# A helical minibinder on a bacterial SRPBCC protein

The binder covered a mixed surface on its target, a bacterial ligand-binding SRPBCC domain-containing protein. One part was hydrophobic and rich in phenylalanine, leucine and methionine. The other, built from strands and loops, offered polar side chains and backbone groups for hydrogen bonding.

Target sequence: MTTIYLETLIKADIHKVFDLARDIDLHQKSTSKTNEKAIAGRTSGLIEEGETVTWRARHLGVNQTLTTKIISMEKPSQFTDVMLKGAFKSMKHQHIFKQKNGSTVMIDIFEFESPLGWVGKLFNHFFLKDYMKKFLLQRNQLIREIAENHTIINI

Starting binder, 79 residues with three helices: SPFSPLLAWVEEIFDDPDDYSVSEVLIAAGIAIMHALGTLKQIAEDSDDPDDPEARENRRDARALLRRAFRRGRDALRR

Folding the sequences together gives this model.
């Protein structure tokens, strides 16, 4: 089991940050260069508790799908998603939002386990953790930019 | 997908392997092998019709990726 913990300070209202973090349209636009598309479940808008989304992506010339589900949500303070189908043995992502002096602290606790035995554990610990952290940092930077700049993304 | 940046990094390495260390190429090859095997497993689990053209094409592409990954690892070990 590998855990990534991030804190991101965003100079914006907690409700705005919360909704950006669960926005399927924003996620799909942020990954358009990597050919990731929502093809089943909630394919647009703001995902809610109990809903799923299936993502189809093409990487290295092959197509793969990933299905996640929102297993809990308390607006505007937290939501948690888990992987139902995908490349990992398990994946869980907790999103926590706290108001701080007119800003929002967005906390991400991302846990995952590779499908490969002891080889996967070694690889997961030394290599995959760092790359997953970079992915989450890029995602969080996008949310911060949209929330803070008040610039409307051309959706 | 949380794996998009990782797979993009693998693609960069596979496009220009001589620009990266032997260790980096071997890691990228391992990631590509896992991606290809995961895709083949998903195709087998999802397909009710083994002759479906889309599944057949994706299966062919996954096997090609597996061969490419082994070749990249082999060439890196010979450097």
């Amino acid at each position: 089991m590998t855990t990534i913990y991030l804190e991101t300070l965003i100079k914006a209202d907690i409700h705005k940050v919360f909704d950006l973090a669960r926005d399927i349209d924003l996620h799909q636009k942020s990954t358009s260069k990597t050919n990731e598309k929502a093809i089943a479940g909630r394919t647009s808008g703001l995902i809610e508790e109990g809903e799923t989304v299936t993502w189809r992506a093409r990487h290295l010339g092959v197509n793969q799908t990933l299905t996640t589900k929102i297993i809990s949500m308390e607006k505007p303070s937290q939501f948690t998603d888990v992987m139902l189908k995908g490349a990992f043995k398990s994946m869980k992502h907790q999103h926590i939002f706290k108001q701080k002096n007119g800003s929002t602290v967005m906390i991400d606790i991302f846990e995952f386990e590779s499908p490969l035995g002891w080889v996967g554990k070694l690889f997961n610990h030394f290599f995959l953790k760092d790359y997953m952290k970079k992915f989450l940092l890029q995602r969080n930077q996008l949310i911060r930019e949209i929330a803070e700049n008040h610039t409307i993304i051309n959706i | 997908s949380p794996f998009s940046p990782l797979l993009a990094w693998v693609e960069e390495i596979f496009d220009d392997p001589d620009d990266y260390s032997v260790s980096e190429v071997l890691i990228a090859a391992g990631i590509a092998i896992m991606h290809a095997l995961g895709t083949l497993k998903q195709i087998a689990e999802d397909s009710d019709d083994p002759d479906d053209p889309e599944a057949r094409e994706n299966r062919r592409d996954a096997r090609a990726l597996l061969r490419r990954a082994f070749r990249r690892g082999r060439d890196a070990l010979r450097r």

Nothing here was measured: the structures were predicted, and each effect on binding reflects a model's assessment of the interface. All changes were made to the binder, each time on the best design so far.

## Trial 1: alanine 32 to glycine, glycine 38 to leucine

The model said these helix 2 changes left the interface about as strong as before. Leu38 reached target Pro115, whereas the glycine had only grazed target Gln64, and position 32 stayed at the fringe of target Leu60. The starting design was retained.

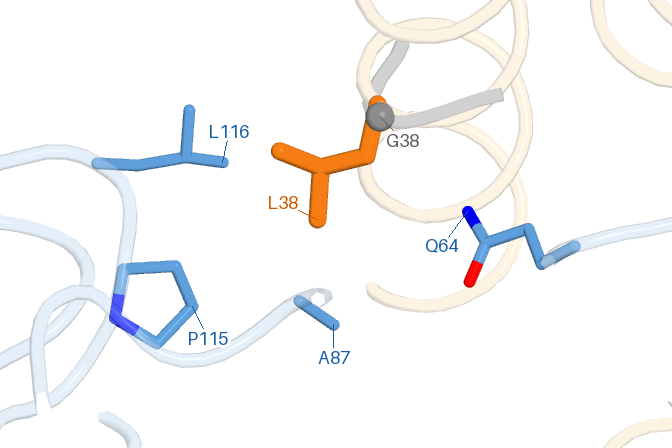
Glycine 38 to leucine, with the old side chain gray, the new one orange, and target Gln64, Ala87, Pro115 and Leu116 blue. The close-ups each come from a single predicted structure, whose polar contacts are dashed; some don't hold up in repeat predictions, and the text doesn't count them.

## Trial 2: proline 5 to alanine, aspartate 46 to glutamate

Judging from the model, this pair likely enhanced binding, and both changes were kept. Ala5 lay against target Phe135 as the proline had, while the longer Glu46 reached target Lys85. Binder Leu6 also gained target Phe135, although binder His35 lost some packing. Either alanine's preference for helices or glutamate's reach could have been responsible.

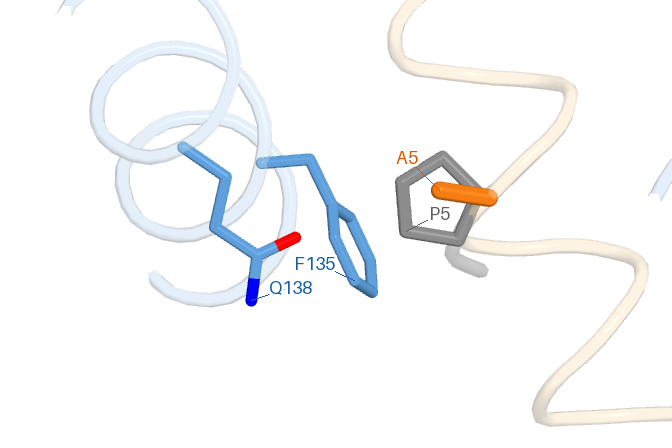
Proline 5 to alanine, beside target Phe135 and Gln138.

## Trial 3: glutamate 54 to phenylalanine

This variant's predicted grip was looser than before. Glu54, on helix 3, had formed a salt bridge with target Arg56, and the phenylalanine found no lasting partner. The charge pair was probably contributing.

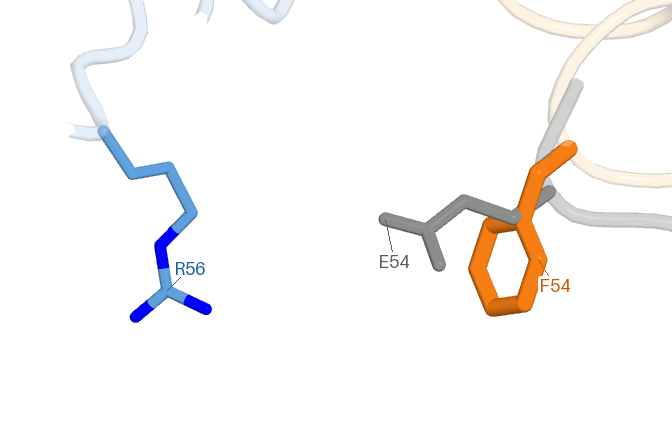
Glutamate 54 to phenylalanine, near target Arg56.

## Trial 4: histidine 35 to leucine, threonine 39 to glutamine

According to the prediction, these changes made the binder worse at holding the target. Leu35 still touched target Gln64 but could not supply histidine's hydrogen bond. Gln39 added a bond to the backbone of target Asn63, while binder Asn58 and Gln42 lost their bonds to the target backbone, apparently a poor exchange.

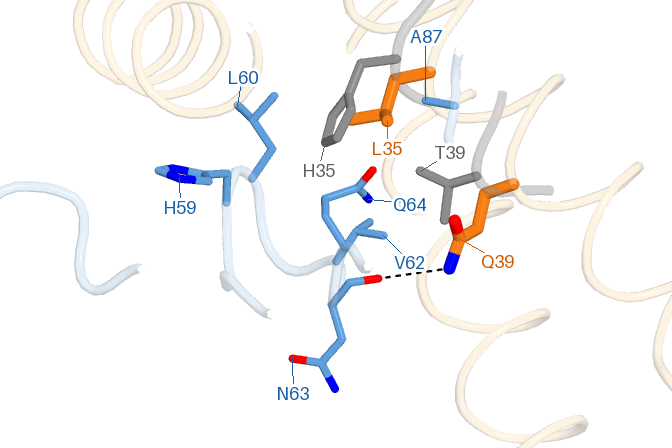
Histidine 35 to leucine and threonine 39 to glutamine, facing target Val62, Asn63 and Gln64.

## Trial 5: glutamate 11 to tyrosine, glutamine 42 to glutamate

The model said this pair greatly weakened the interface. Glu11 had rested on target Leu60, and Gln42 had hydrogen bonded to the backbone and side chain of target Thr65. Glutamate lacks glutamine's amide donor, which may have mattered, but the variant could not be placed reliably enough to inspect.

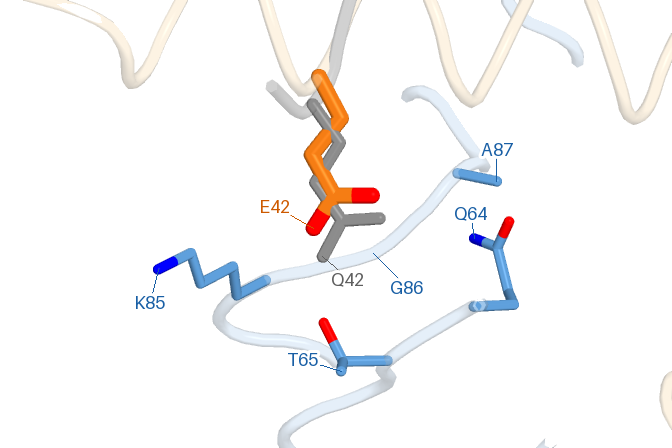
Glutamine 42 to glutamate, near target Gln64, Thr65 and Gly86.

## Trial 6: histidine 35 to glutamine, glycine 38 to valine

From what the model said, these changes likely diminished binding a great deal. Gln35 lay on target Val62 without histidine's bond to target Gln64, and Val38 only brushed target Ala87. Binder Phe3 and Leu6 lost target Met132 and Phe135, respectively, suggesting that the disturbance spread to helix 1.

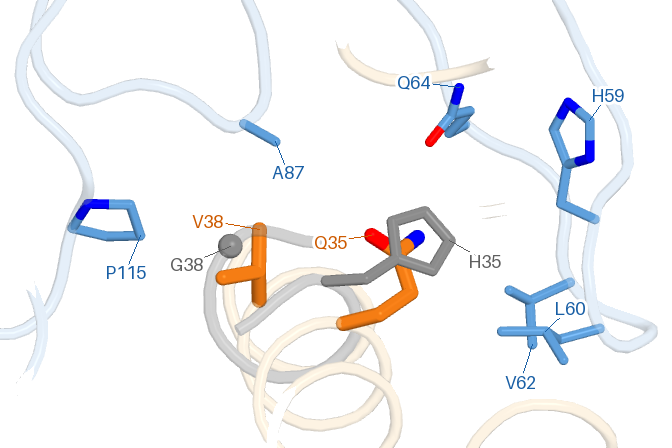
Histidine 35 to glutamine and glycine 38 to valine, with target Val62, Gln64 and Ala87.

## Trial 7: histidine 35 to aspartate

The computed grip was looser with aspartate. Asp35 still hydrogen bonded to target Gln64 but no longer packed against it, and the binder's links to target Lys85 and Arg56 lapsed. A hydrogen bond alone seemed unable to stand in for the ring.

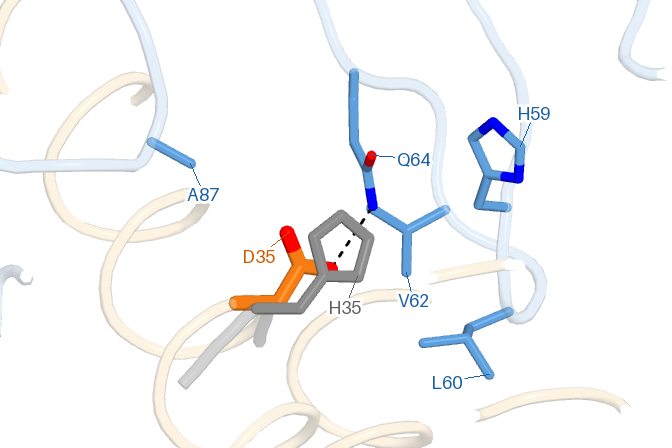
Histidine 35 to aspartate, among target His59, Leu60, Val62 and Gln64.

## Trial 8: leucine 6 to phenylalanine, alanine 62 to glycine

This pair was predicted to make the binder far worse at holding the target, and no dependable complex emerged. Leu6 had nestled among target Leu128, Tyr131 and Phe135, while Ala62 had skimmed target Val62. A rigid ring might have crowded the first site, or glycine might have destabilized helix 3.

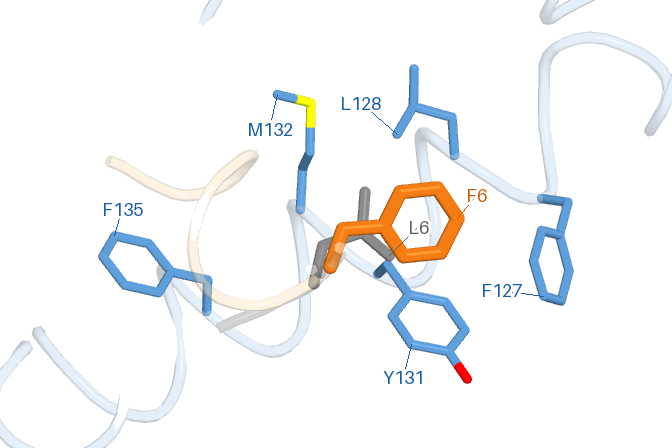
Leucine 6 to phenylalanine, among target Leu128, Tyr131 and Phe135.

## Trial 9: valine 10 to alanine, serine 23 to arginine

The model said these changes strengthened the interface, and both were carried forward. Ala10 largely withdrew from target Leu60, and Arg23 just reached target Phe127 and Tyr131. Binder Glu11 gained a hydrogen bond to the Leu60 backbone, and binder His35 settled against that leucine. The smaller alanine may have let this target loop sit closer, though it was never tested alone.

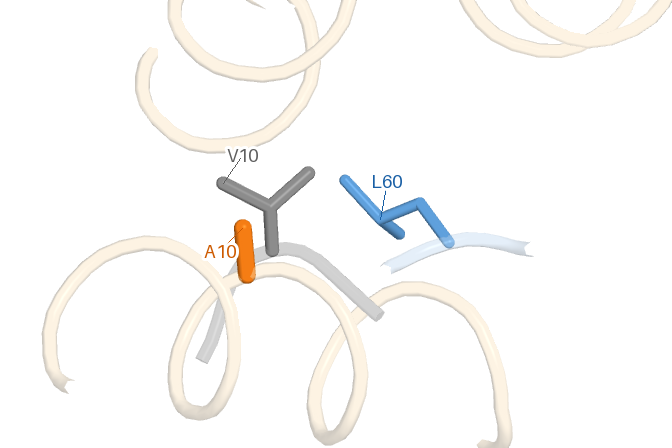
Valine 10 to alanine, beside target Leu60.

## Trial 10: glutamate 11 to phenylalanine, glycine 38 to phenylalanine

By the model's account, the two rings likely diminished binding severely. Glu11 had engaged target His59 and Leu60, and Gly38 had lain near target Ala87 and Pro115. A lost hydrogen bond and crowding were both plausible causes, but the variant's placement was too uncertain to tell.

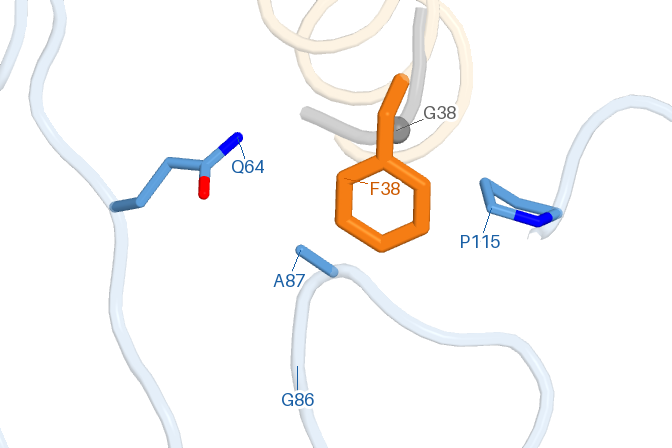
Glycine 38 to phenylalanine, near target Gln64, Ala87 and Pro115.

## Trial 11: serine 1 to leucine, tryptophan 9 to valine

The modelled grip was much looser than before. Leu1 preserved the backbone bonds to target His27 and Glu36 and added packing against target Glu36 and Leu66. Val9, however, lost the tryptophan's hold on target Tyr131 and Phe135, and binder Ser4 lost its bond to target His59. The missing indole was a likely cause, although the changes were not separated.

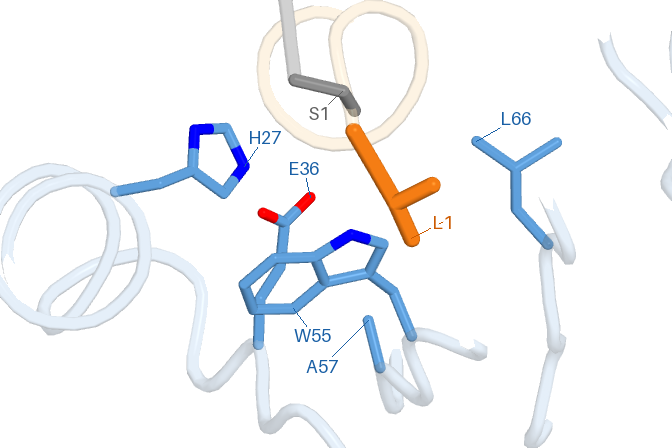
Serine 1 to leucine, with target His27, Glu36 and Leu66.

## Trial 12: arginine 72 to isoleucine

According to the prediction, this change made the binder no better or worse at holding the target. Neither side chain engaged the target from this part of helix 3, and the arginine stayed.

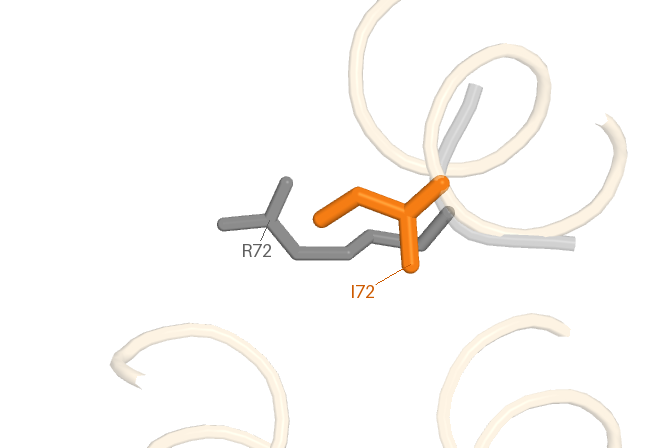
Arginine 72 to isoleucine, with no target residue close enough to draw.

## Trial 13: glutamate 11 to phenylalanine, glutamate 46 to leucine

The model said this pair weakened the interface sharply, leaving no trustworthy arrangement. Glu11 had bonded to the backbone of target Leu60, and Glu46 had leaned on target Lys85. Every aromatic tried at position 11 ended this way, which cast suspicion on it, though each came with a second change.

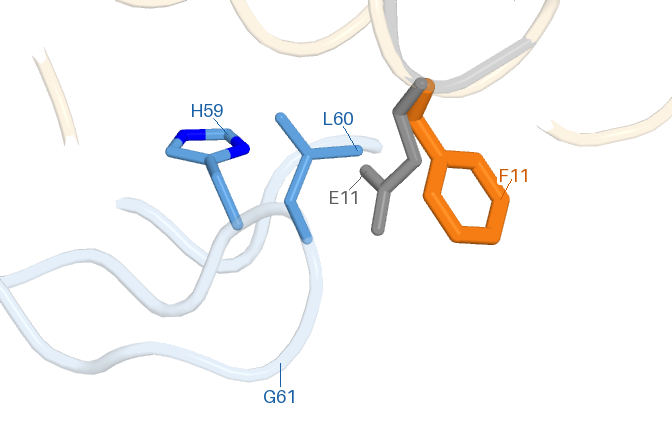
Glutamate 11 to phenylalanine, beside target His59, Leu60 and Gly61.

## Trial 14: leucine 7 to tyrosine

Going by the model, the tyrosine likely enhanced binding, and it was kept. It lay against target His59 as the leucine had, perhaps offering the imidazole a better, flatter partner. Binder His35 also gained target His59, and binder Met34 gained target Phe88 and Pro115, while some helix 1 packing fell away.

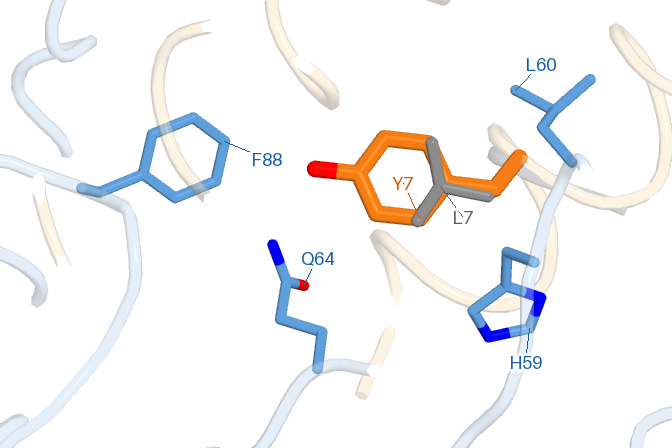
Leucine 7 to tyrosine, with target His59, Leu60, Gln64 and Phe88.

## Trial 15: alanine 32 to tyrosine, leucine 37 to tyrosine

This variant's predicted grip was far looser. Tyr32 pressed on target Leu60, and Tyr37 added target Pro115 to the existing contact with target Leu116. Meanwhile binder Ser4, Phe14 and His35 lost interactions with target His59, Leu60 and Val62, respectively. The added bulk may have displaced more useful contacts.

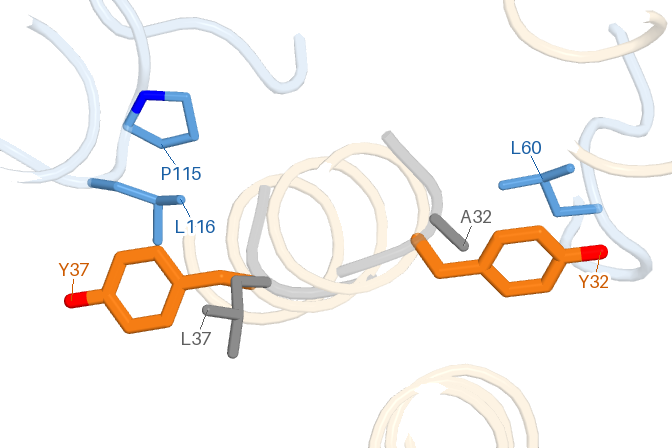
Alanine 32 to tyrosine and leucine 37 to tyrosine, with target Leu60, Pro115 and Leu116.

## Trial 16: histidine 35 to tryptophan

In the prediction, tryptophan made the binder worse at holding the target. It retained histidine's packing partners and reached target Ala57, but bonded to target Gln64 through its backbone instead of its side chain. Binder Asp61 also lost its salt bridge to target Arg58, so accommodating the larger ring may have cost more than it returned.

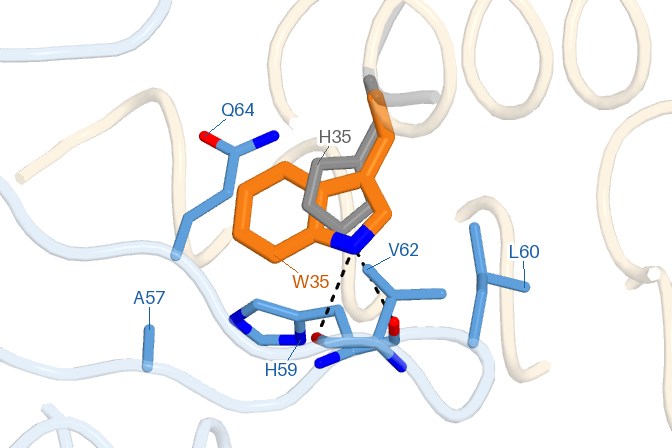
Histidine 35 to tryptophan, among target Ala57, His59, Val62 and Gln64.

## Trial 17: glycine 38 to serine

The model said serine weakened the interface. Ser38 gained a hydrogen bond to target Gln64 and touched target Ala87, but binder Ile31, His35 and Glu46 each lost packing. Simple crowding was an incomplete explanation, since the larger leucine had been tolerated in trial 1, albeit in a different background.

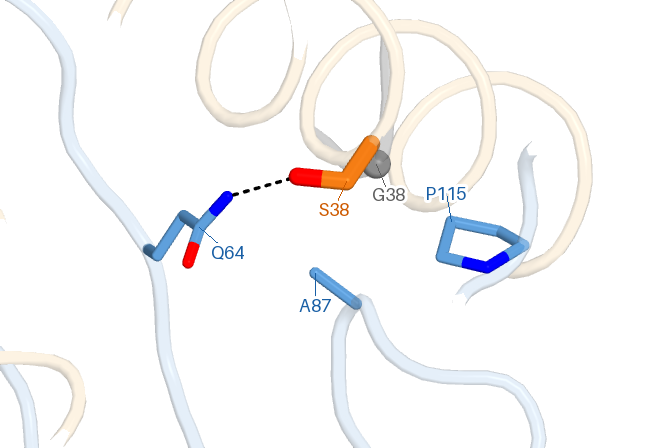
Glycine 38 to serine, near target Gln64, Ala87 and Pro115.

## Trial 18: serine 1 to proline, glutamate 46 to arginine

From what the model said, this pair likely diminished binding. Pro1 traded the backbone bonds to target His27 and Glu36 for packing on target His27, Trp55 and Leu66. Arg46 lost touch with target Lys85, as like charges might. Either loss could have accounted for the result.

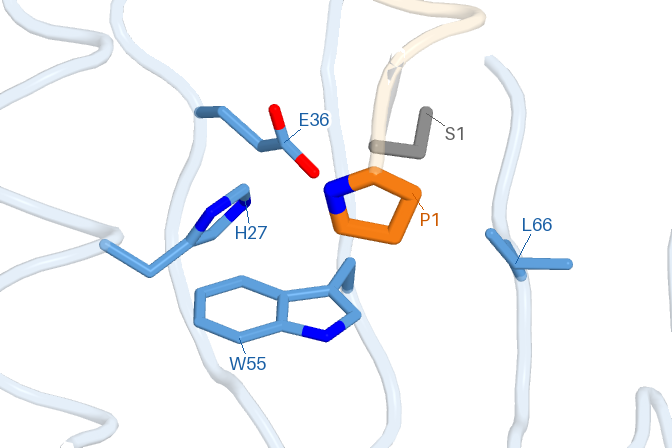
Serine 1 to proline, with target His27, Glu36, Trp55 and Leu66.

## Trial 19: phenylalanine 3 to tyrosine

The computed grip was looser than before. Phe3 had occupied a pocket lined by target Phe88, Met91, Phe110, Phe112 and Met132. Tyr3 remained there but lost target Phe112, probably because its hydroxyl was ill suited to such nonpolar surroundings.

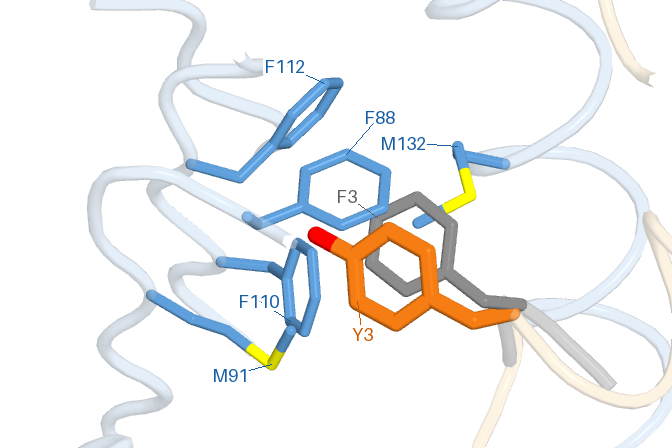
Phenylalanine 3 to tyrosine, among target Phe88, Met91, Phe110, Phe112 and Met132.

## The final design

The best design overall came from trial 14 and was predicted to bind far better than the start. It carried proline 5 to alanine, leucine 7 to tyrosine, valine 10 to alanine, serine 23 to arginine and aspartate 46 to glutamate.

Final sequence: SPFSALYAWAEEIFDDPDDYSVREVLIAAGIAIMHALGTLKQIAEESDDPDDPEARENRRDARALLRRAFRRGRDALRR

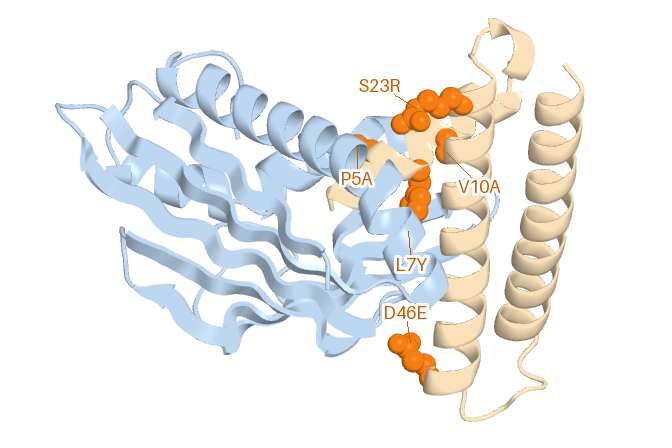
The final complex, with the target pale blue, the binder pale orange and the side chains that differ from the start as orange spheres.

## What this target wants from a binder

On the hydrophobic surface, the predictions favored binder Phe3 over tyrosine in the pocket around target Phe110. Binder Leu6 and Trp9 covered the target helix bearing Tyr131 and Phe135, and both seemed worth preserving, though the evidence came from paired changes. Binder Pro2, Ile27, Ile31 and Met34 extended this nonpolar face but were never varied.

Along target His59 to Thr65, the predictions favored binder Tyr7 and His35, the latter outperforming both aspartate and tryptophan as single changes. They also favored an acid at binder position 54, opposite target Arg56. Paired changes gave more tentative support to binder Ser1, Glu11 and Gln42 as polar partners, to alanines at positions 5 and 10, and to Arg23 and Glu46.

Nothing tried improved on glycine at binder position 38. The predictions went strongly against variants carrying an aromatic at position 11, or tyrosines at both 32 and 37. Extra contact from a new side chain was often not enough, and the favored designs gained by modest adjustments around the existing interface.